Biochemist: The target is a DUF6566 domain-containing protein from Burkholderia: MHKRIECHRDVFDGYEIIVESVQPAPGSTWMANVRVRKDGIESPRRYDFATEYETSDEATRAGIEIGRALVQSLRNAQRGID

The starting minibinder is: MDRDDIQKVLRKMYSVARQIAEDGDERDLEGLRNLAERYIREAEAAGDEELVRELRDFLREFHN

Structure prediction before any mutation:
């Protein structure tokens, strides 16, 4: 029995979005974990999902959408101006 | 993105928003609200009024 983990990294507005797509067993649906990281100091903030994606590509795409939204929040907080 | 894709992302948006609500930093919600607003415009363009309502329910639950 063999679990698969696929890691995808995307760079958006100077932040790194890390999506781990996990298939717990062969033939099962995929889960996604999303982390957003800024180089240097910060630990990744982790959001774990129990979700049902049929493919790794679907899990990764959803994770990137969420990650990019979170980067928008972090960027706005750092600037302090709308 | 089609209806099924948006609904799958929306379920994750609920999961992430609930985790943010537990941590107490509502600033992290801004990006998720913006994403929901983008999806509302897409659902309106597609004439999918039920999906619009689902997305507005998210915004109502996680607004300031």
């Amino acid at each position: 029995m063999h679990k698969r983990i696929e890691c995808h990294r995307d760079v958006f507005d100077g932040y790194e979005i890390i999506v781990e797509s996990v298939q717990p067993a062969p033939g099962s649906t995929w889960m996604a974990n999303v982390r957003v990281r800024k180089d240097g100091i910060e630990s990744p903030r982790r959001y774990d999902f129990a979700t049902e994606y049929e493919t790794s590509d679907e899990a990764t795409r959803a994770g990137i959408e969420i990650g990019r939204a979170l980067v928008q929040s972090l960027r706005n907080a750092q600037r302090g101006i709308d | 993105m089609d209806r099924d894709d948006i609904q799958k992302v929306l379920r994750k948006m609920y999961s992430v928003a609930r985790q943010i609500a537990e941590d107490g930093d509502e600033r992290d919600l801004e990006g998720l609200r913006n994403l929901a607003e983008r999806y509302i415009r897409e659902a309106e363009a597609a004439g999918d009024e039920e999906l619009v309502r689902e997305l507005r329910d998210f915004l109502r639950e996680f607004h300031n």

Structural biologist: All structures and binding changes here are computed predictions, not measurements.

Biochemist: Describe the change in predicted affinity resulting from the binder mutation K8Y.

Structural biologist: It falls. In the binder's first helix, K8 lies against target Y53 and forms a salt bridge with E58. Tyrosine replaces that flexible, charged side chain with a neutral ring, and the mutant cannot be placed reliably on the target.

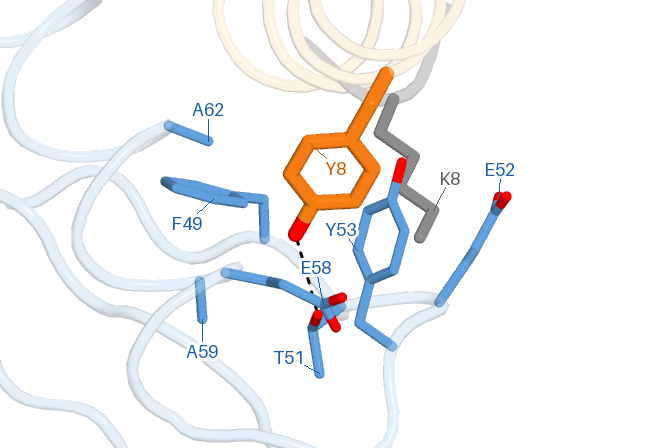
K8Y near target Y53 and E58, with the old side chain gray, the new one orange and target residues blue. In every panel, a dashed line is a polar contact in that particular model; the description keeps to bonds found in a majority of the models.

Biochemist: Would you expect I20A to loosen the binder's hold?

Structural biologist: No, it is predicted to tighten it, and this mutant becomes the incumbent. The first helix gives up I20's contact with target Y47, but binder V16 now reaches target I66, and binder D28 reaches L70. Backbone hydrogen bonding to target S73 shifts from binder D28 and G31 to R27. The smaller residue may let the helices settle more favorably.

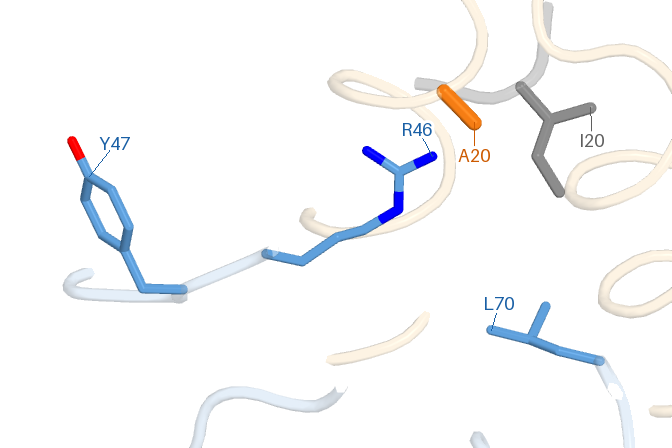
I20A beside target R46, Y47 and L70.

Biochemist: Does the R27I mutant hold on more tightly?

Structural biologist: Seemingly yes, with a large predicted gain, so R27I stays. This second-helix position keeps its backbone hydrogen bond to target S73 and its contacts with L74 and A77, and now also rests against S73. Binder L32 gains contact with target I66. Isoleucine probably suits the nonpolar patch better than charged arginine.

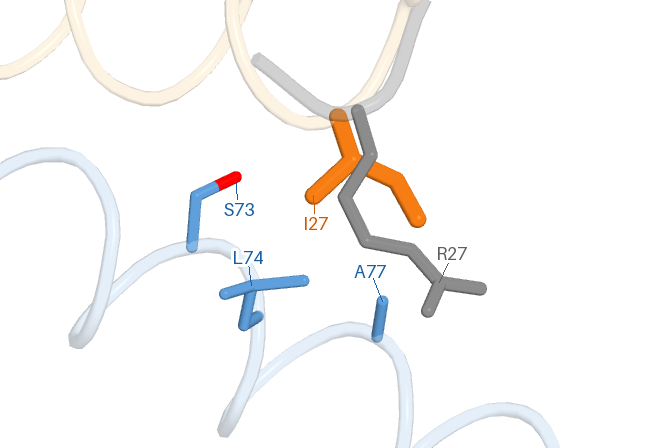
R27I beside target S73, L74 and A77.

Biochemist: Relative to the incumbent, is R38F a tighter or a looser binder?

Structural biologist: Far looser, by prediction. R38, in the second helix, pairs with target E65. Phenylalanine cannot make that salt bridge, which may be why no dependable binding arrangement emerges.

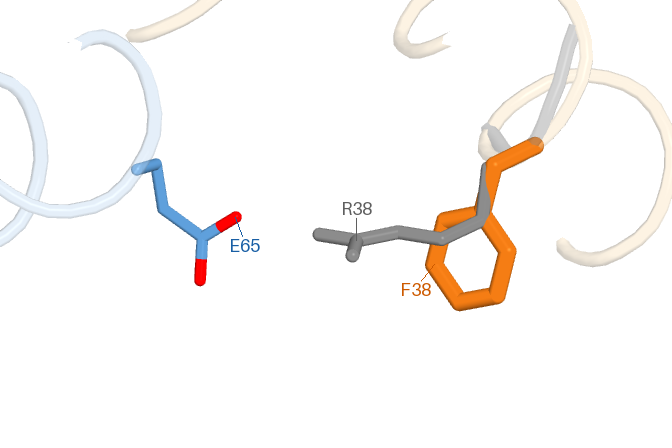
R38F laid onto the earlier design's pose, near target E65.

Biochemist: What happens to predicted affinity with V9Y?

Structural biologist: It falls sharply. V9, in the first helix, nestles against target A62, E65 and I66. Tyrosine is probably too large for that space, and the mutant's placement becomes uncertain.

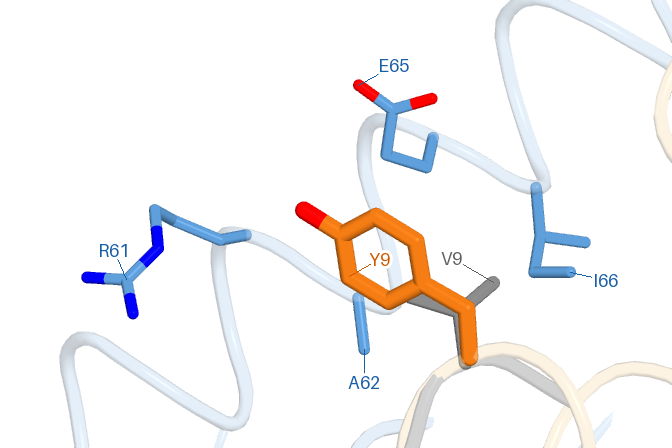
V9Y laid onto the earlier design's pose, near target A62, E65 and I66.

Biochemist: Would you expect M1N to loosen the hold?

Structural biologist: Yes, the modelled hold loosens greatly. M1, at the binder's amino terminus, only grazes target E65, yet asparagine leaves no convincing complex. So faint a contact doesn't explain the loss.

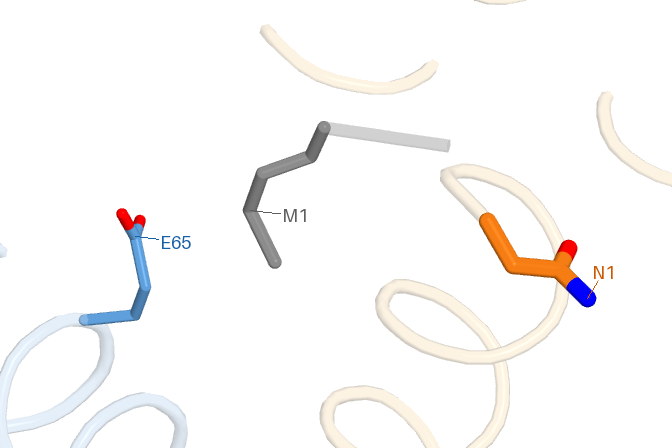
M1N laid onto the earlier design's pose, near target E65.

Biochemist: Does K8Y grip more tightly now that I20A and R27I are present?

Structural biologist: Seemingly not; its predicted grip is much looser. Here K8 leans on target Y53, shares a backbone hydrogen bond with it and pairs with E58. The mutant again has no trustworthy placement. Either the lost charge or the added ring could be responsible.

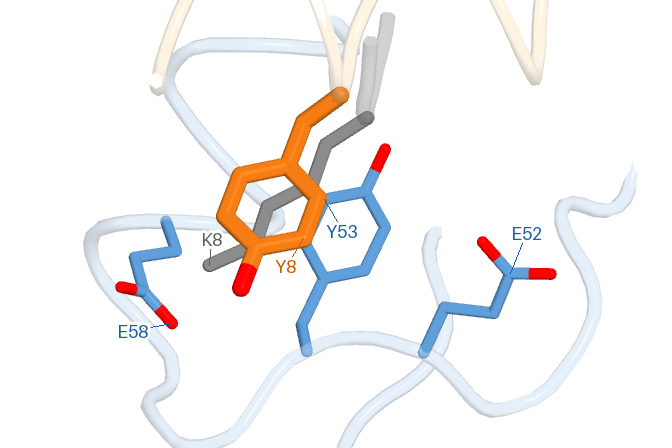
K8Y beside target E52, Y53 and E58.

Biochemist: Is the mutant combining K8R, K12A and D23E tighter or looser than the incumbent?

Structural biologist: Tighter in the prediction, and all three first-helix mutations carry forward. R8 keeps lysine's interactions and also lies along target E58, though close to the like-charged R61. A12 touches target F49, whereas K12 hydrogen-bonds to the A32 backbone and contacts A32, A62, G63 and I66. E23 loses D23's salt bridge to target R46.

Elsewhere, binder R11, Q19 and A20 gain contacts with target T51, D48 and Y47, respectively, while binder V9 and L32 lose theirs with I66. No single mutation can take the credit.

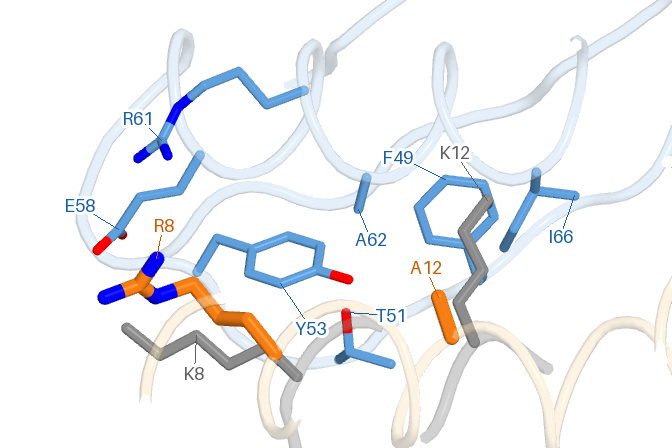
K12A and K8R near target F49, Y53, E58, R61 and I66.

Biochemist: Describe the effect of M1F on predicted affinity.

Structural biologist: It falls. The incumbent's terminal methionine rests on target E65, while phenylalanine finds no lasting contact. A flexible side chain may fit there more easily.

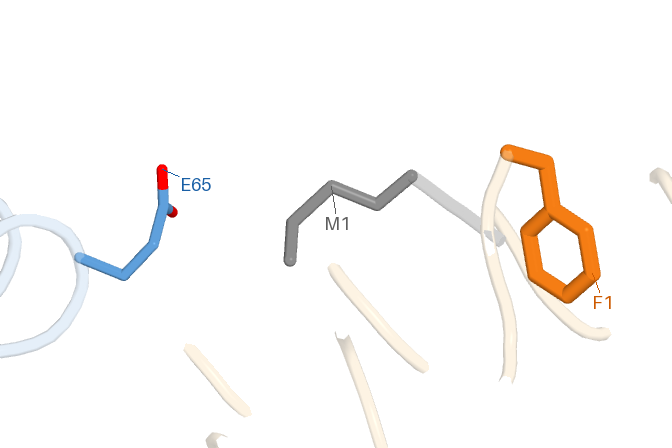
M1F near target E65.

Biochemist: Would you expect the reversion R8K to loosen the hold?

Structural biologist: No, the predicted hold is about the same, and R8 stays. Lysine retains the backbone hydrogen bond to target Y53 and the salt bridge with E58. This suggests K8R contributes little to the triple mutant's gain.

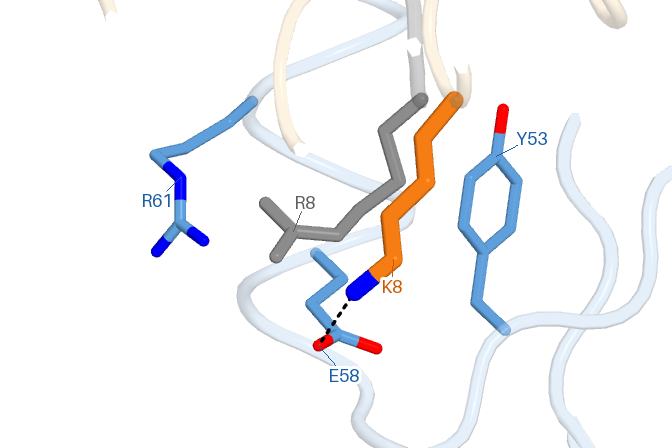
R8K beside target Y53, E58 and R61.

Biochemist: Does V16Y hold the target more tightly?

Structural biologist: Seemingly not; its modelled grip loosens. V16, in the first helix, touches target Y47 and I66. Tyrosine also reaches R46 and D48, but binder A12 leaves target F49, and binder R8 loses its hydrogen bond to Y53. The ring may displace the helix at a cost that new contacts don't repay.

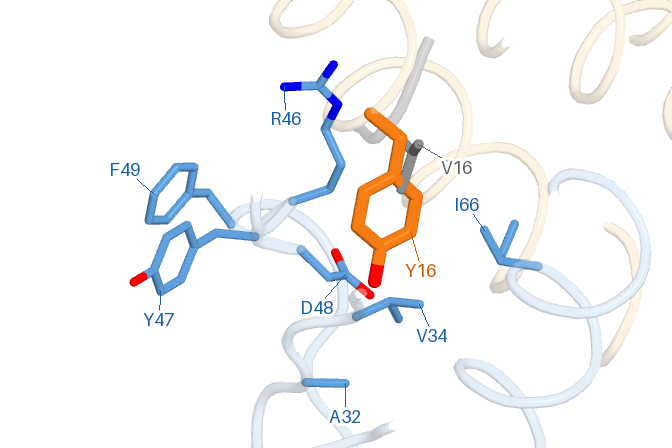
V16Y among target R46, Y47, D48 and I66.

Biochemist: Against the incumbent, is I27F tighter or looser?

Structural biologist: Looser, as computed. Phenylalanine keeps the backbone hydrogen bond to target S73 and the contact with A77, but no longer nestles against S73 or L74. Shape seems to matter here as well as hydrophobicity.

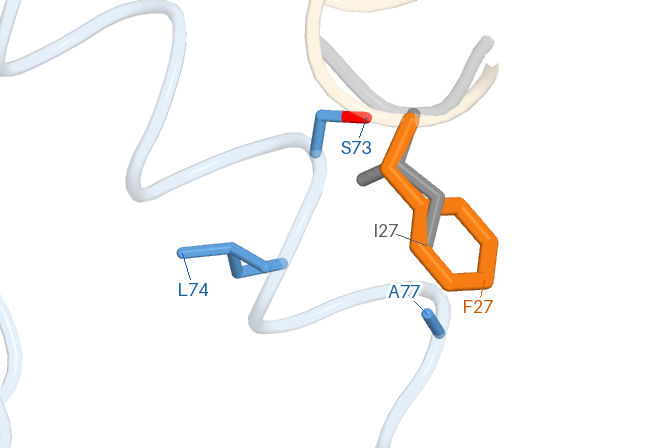
I27F beside target S73, L74 and A77.

Biochemist: How does predicted affinity change with M13V?

Structural biologist: It drops steeply. M13 extends from the first helix to target I66, and with valine the binding arrangement is uncertain. Valine's shorter reach and weaker preference for helices could both contribute.

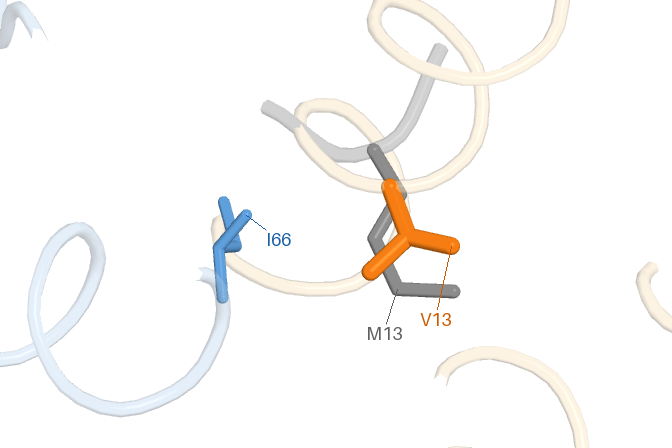
M13V near target I66.

Biochemist: Would you expect L32F to loosen the hold?

Structural biologist: Yes, the predicted loss is large. L32, in the second helix, only brushes target I66. Phenylalanine contacts I66, A69 and L70, but binder V16 loses target I66 and binder A20 loses Y47. The added bulk may disturb how the first helix sits.

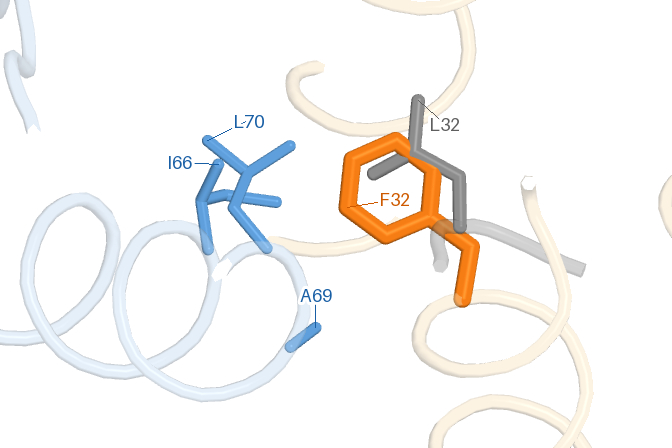
L32F beside target I66, A69 and L70.

Biochemist: Does combining D28M, G31I and R38K give a tighter grip?

Structural biologist: Seemingly not; the computed grip is far looser. All three sit in the second helix. M28 still touches target Y47 but loses aspartate's hydrogen bond to it and the contact with L70. I31 trades glycine's backbone hydrogen bond to target S73 for packing against A69, L70 and S73. K38 keeps the charge but loses the salt bridge to target E65. Their effects cannot be separated.

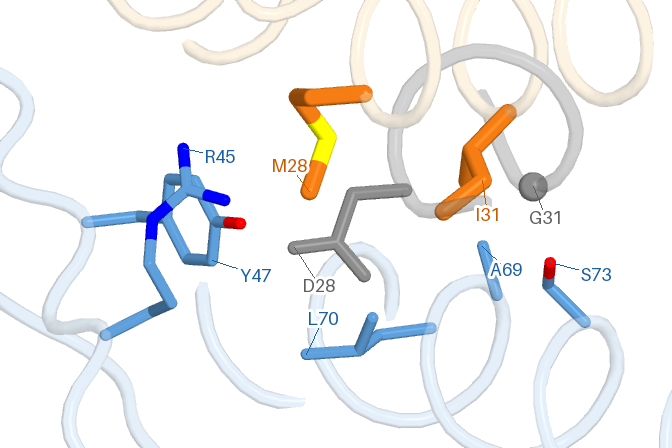
D28M and G31I near target Y47, A69, L70 and S73.

Biochemist: Is R8A a tighter or a looser binder than the incumbent?

Structural biologist: Neither; predicted affinity roughly matches, so the incumbent stands. Alanine keeps only the backbone hydrogen bond to target Y53. The salt bridge with E58 therefore looks dispensable here, suggesting that K8Y suffers more from its ring than from lost charge.

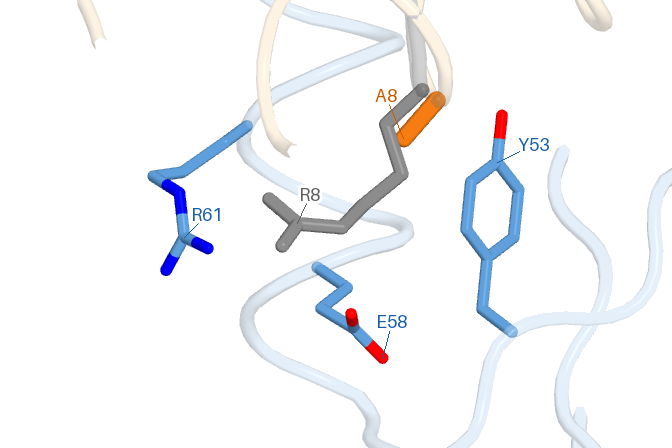
R8A beside target Y53, E58 and R61.

Biochemist: Which design ranks highest overall?

Structural biologist: The one carrying K8R, K12A, I20A, D23E and R27I, predicted to bind far better than the start and with a confidently modelled interface: MDRDDIQRVLRAMYSVARQAAEEGDEIDLEGLRNLAERYIREAEAAGDEELVRELRDFLREFHN

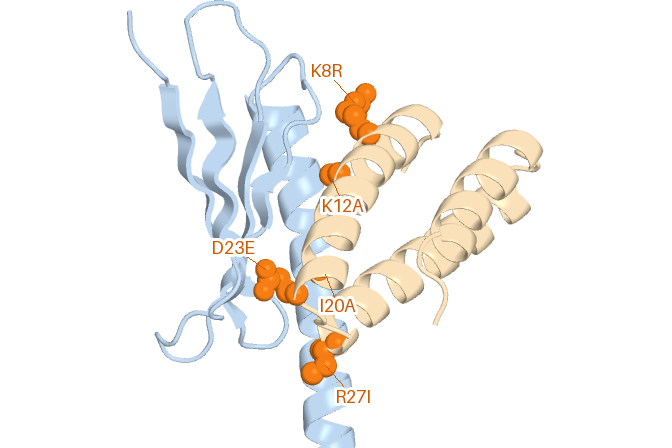
The whole final complex, with the target pale blue, the binder pale orange and side chains that differ from the start as orange spheres.

Biochemist: What does this target want from a binder?

Structural biologist: The predictions favor two helices presenting closely fitted aliphatic side chains. On the first, V9 meets target A62 and E65, M13 reaches I66, and V16 spans Y47 and I66. Alanine beats isoleucine at binder position 20 and is accommodated at 12, though tested there only in combination. On the second, I27 fits target L74 and A77, while L35 covers I66 and A69.

Around that core, they favor keeping binder R38 paired with target E65. The hydrogen bonds from binder D28 and G31 to target Y47 and S73 may also be worth preserving. Binder position 8 accepts arginine, lysine or alanine, and position 1 prefers methionine to asparagine or phenylalanine.

They argue against valine at binder position 13 and against the aromatic replacements tried at 8, 9, 16, 27, 32 and 38, even where a ring makes extra contacts of its own.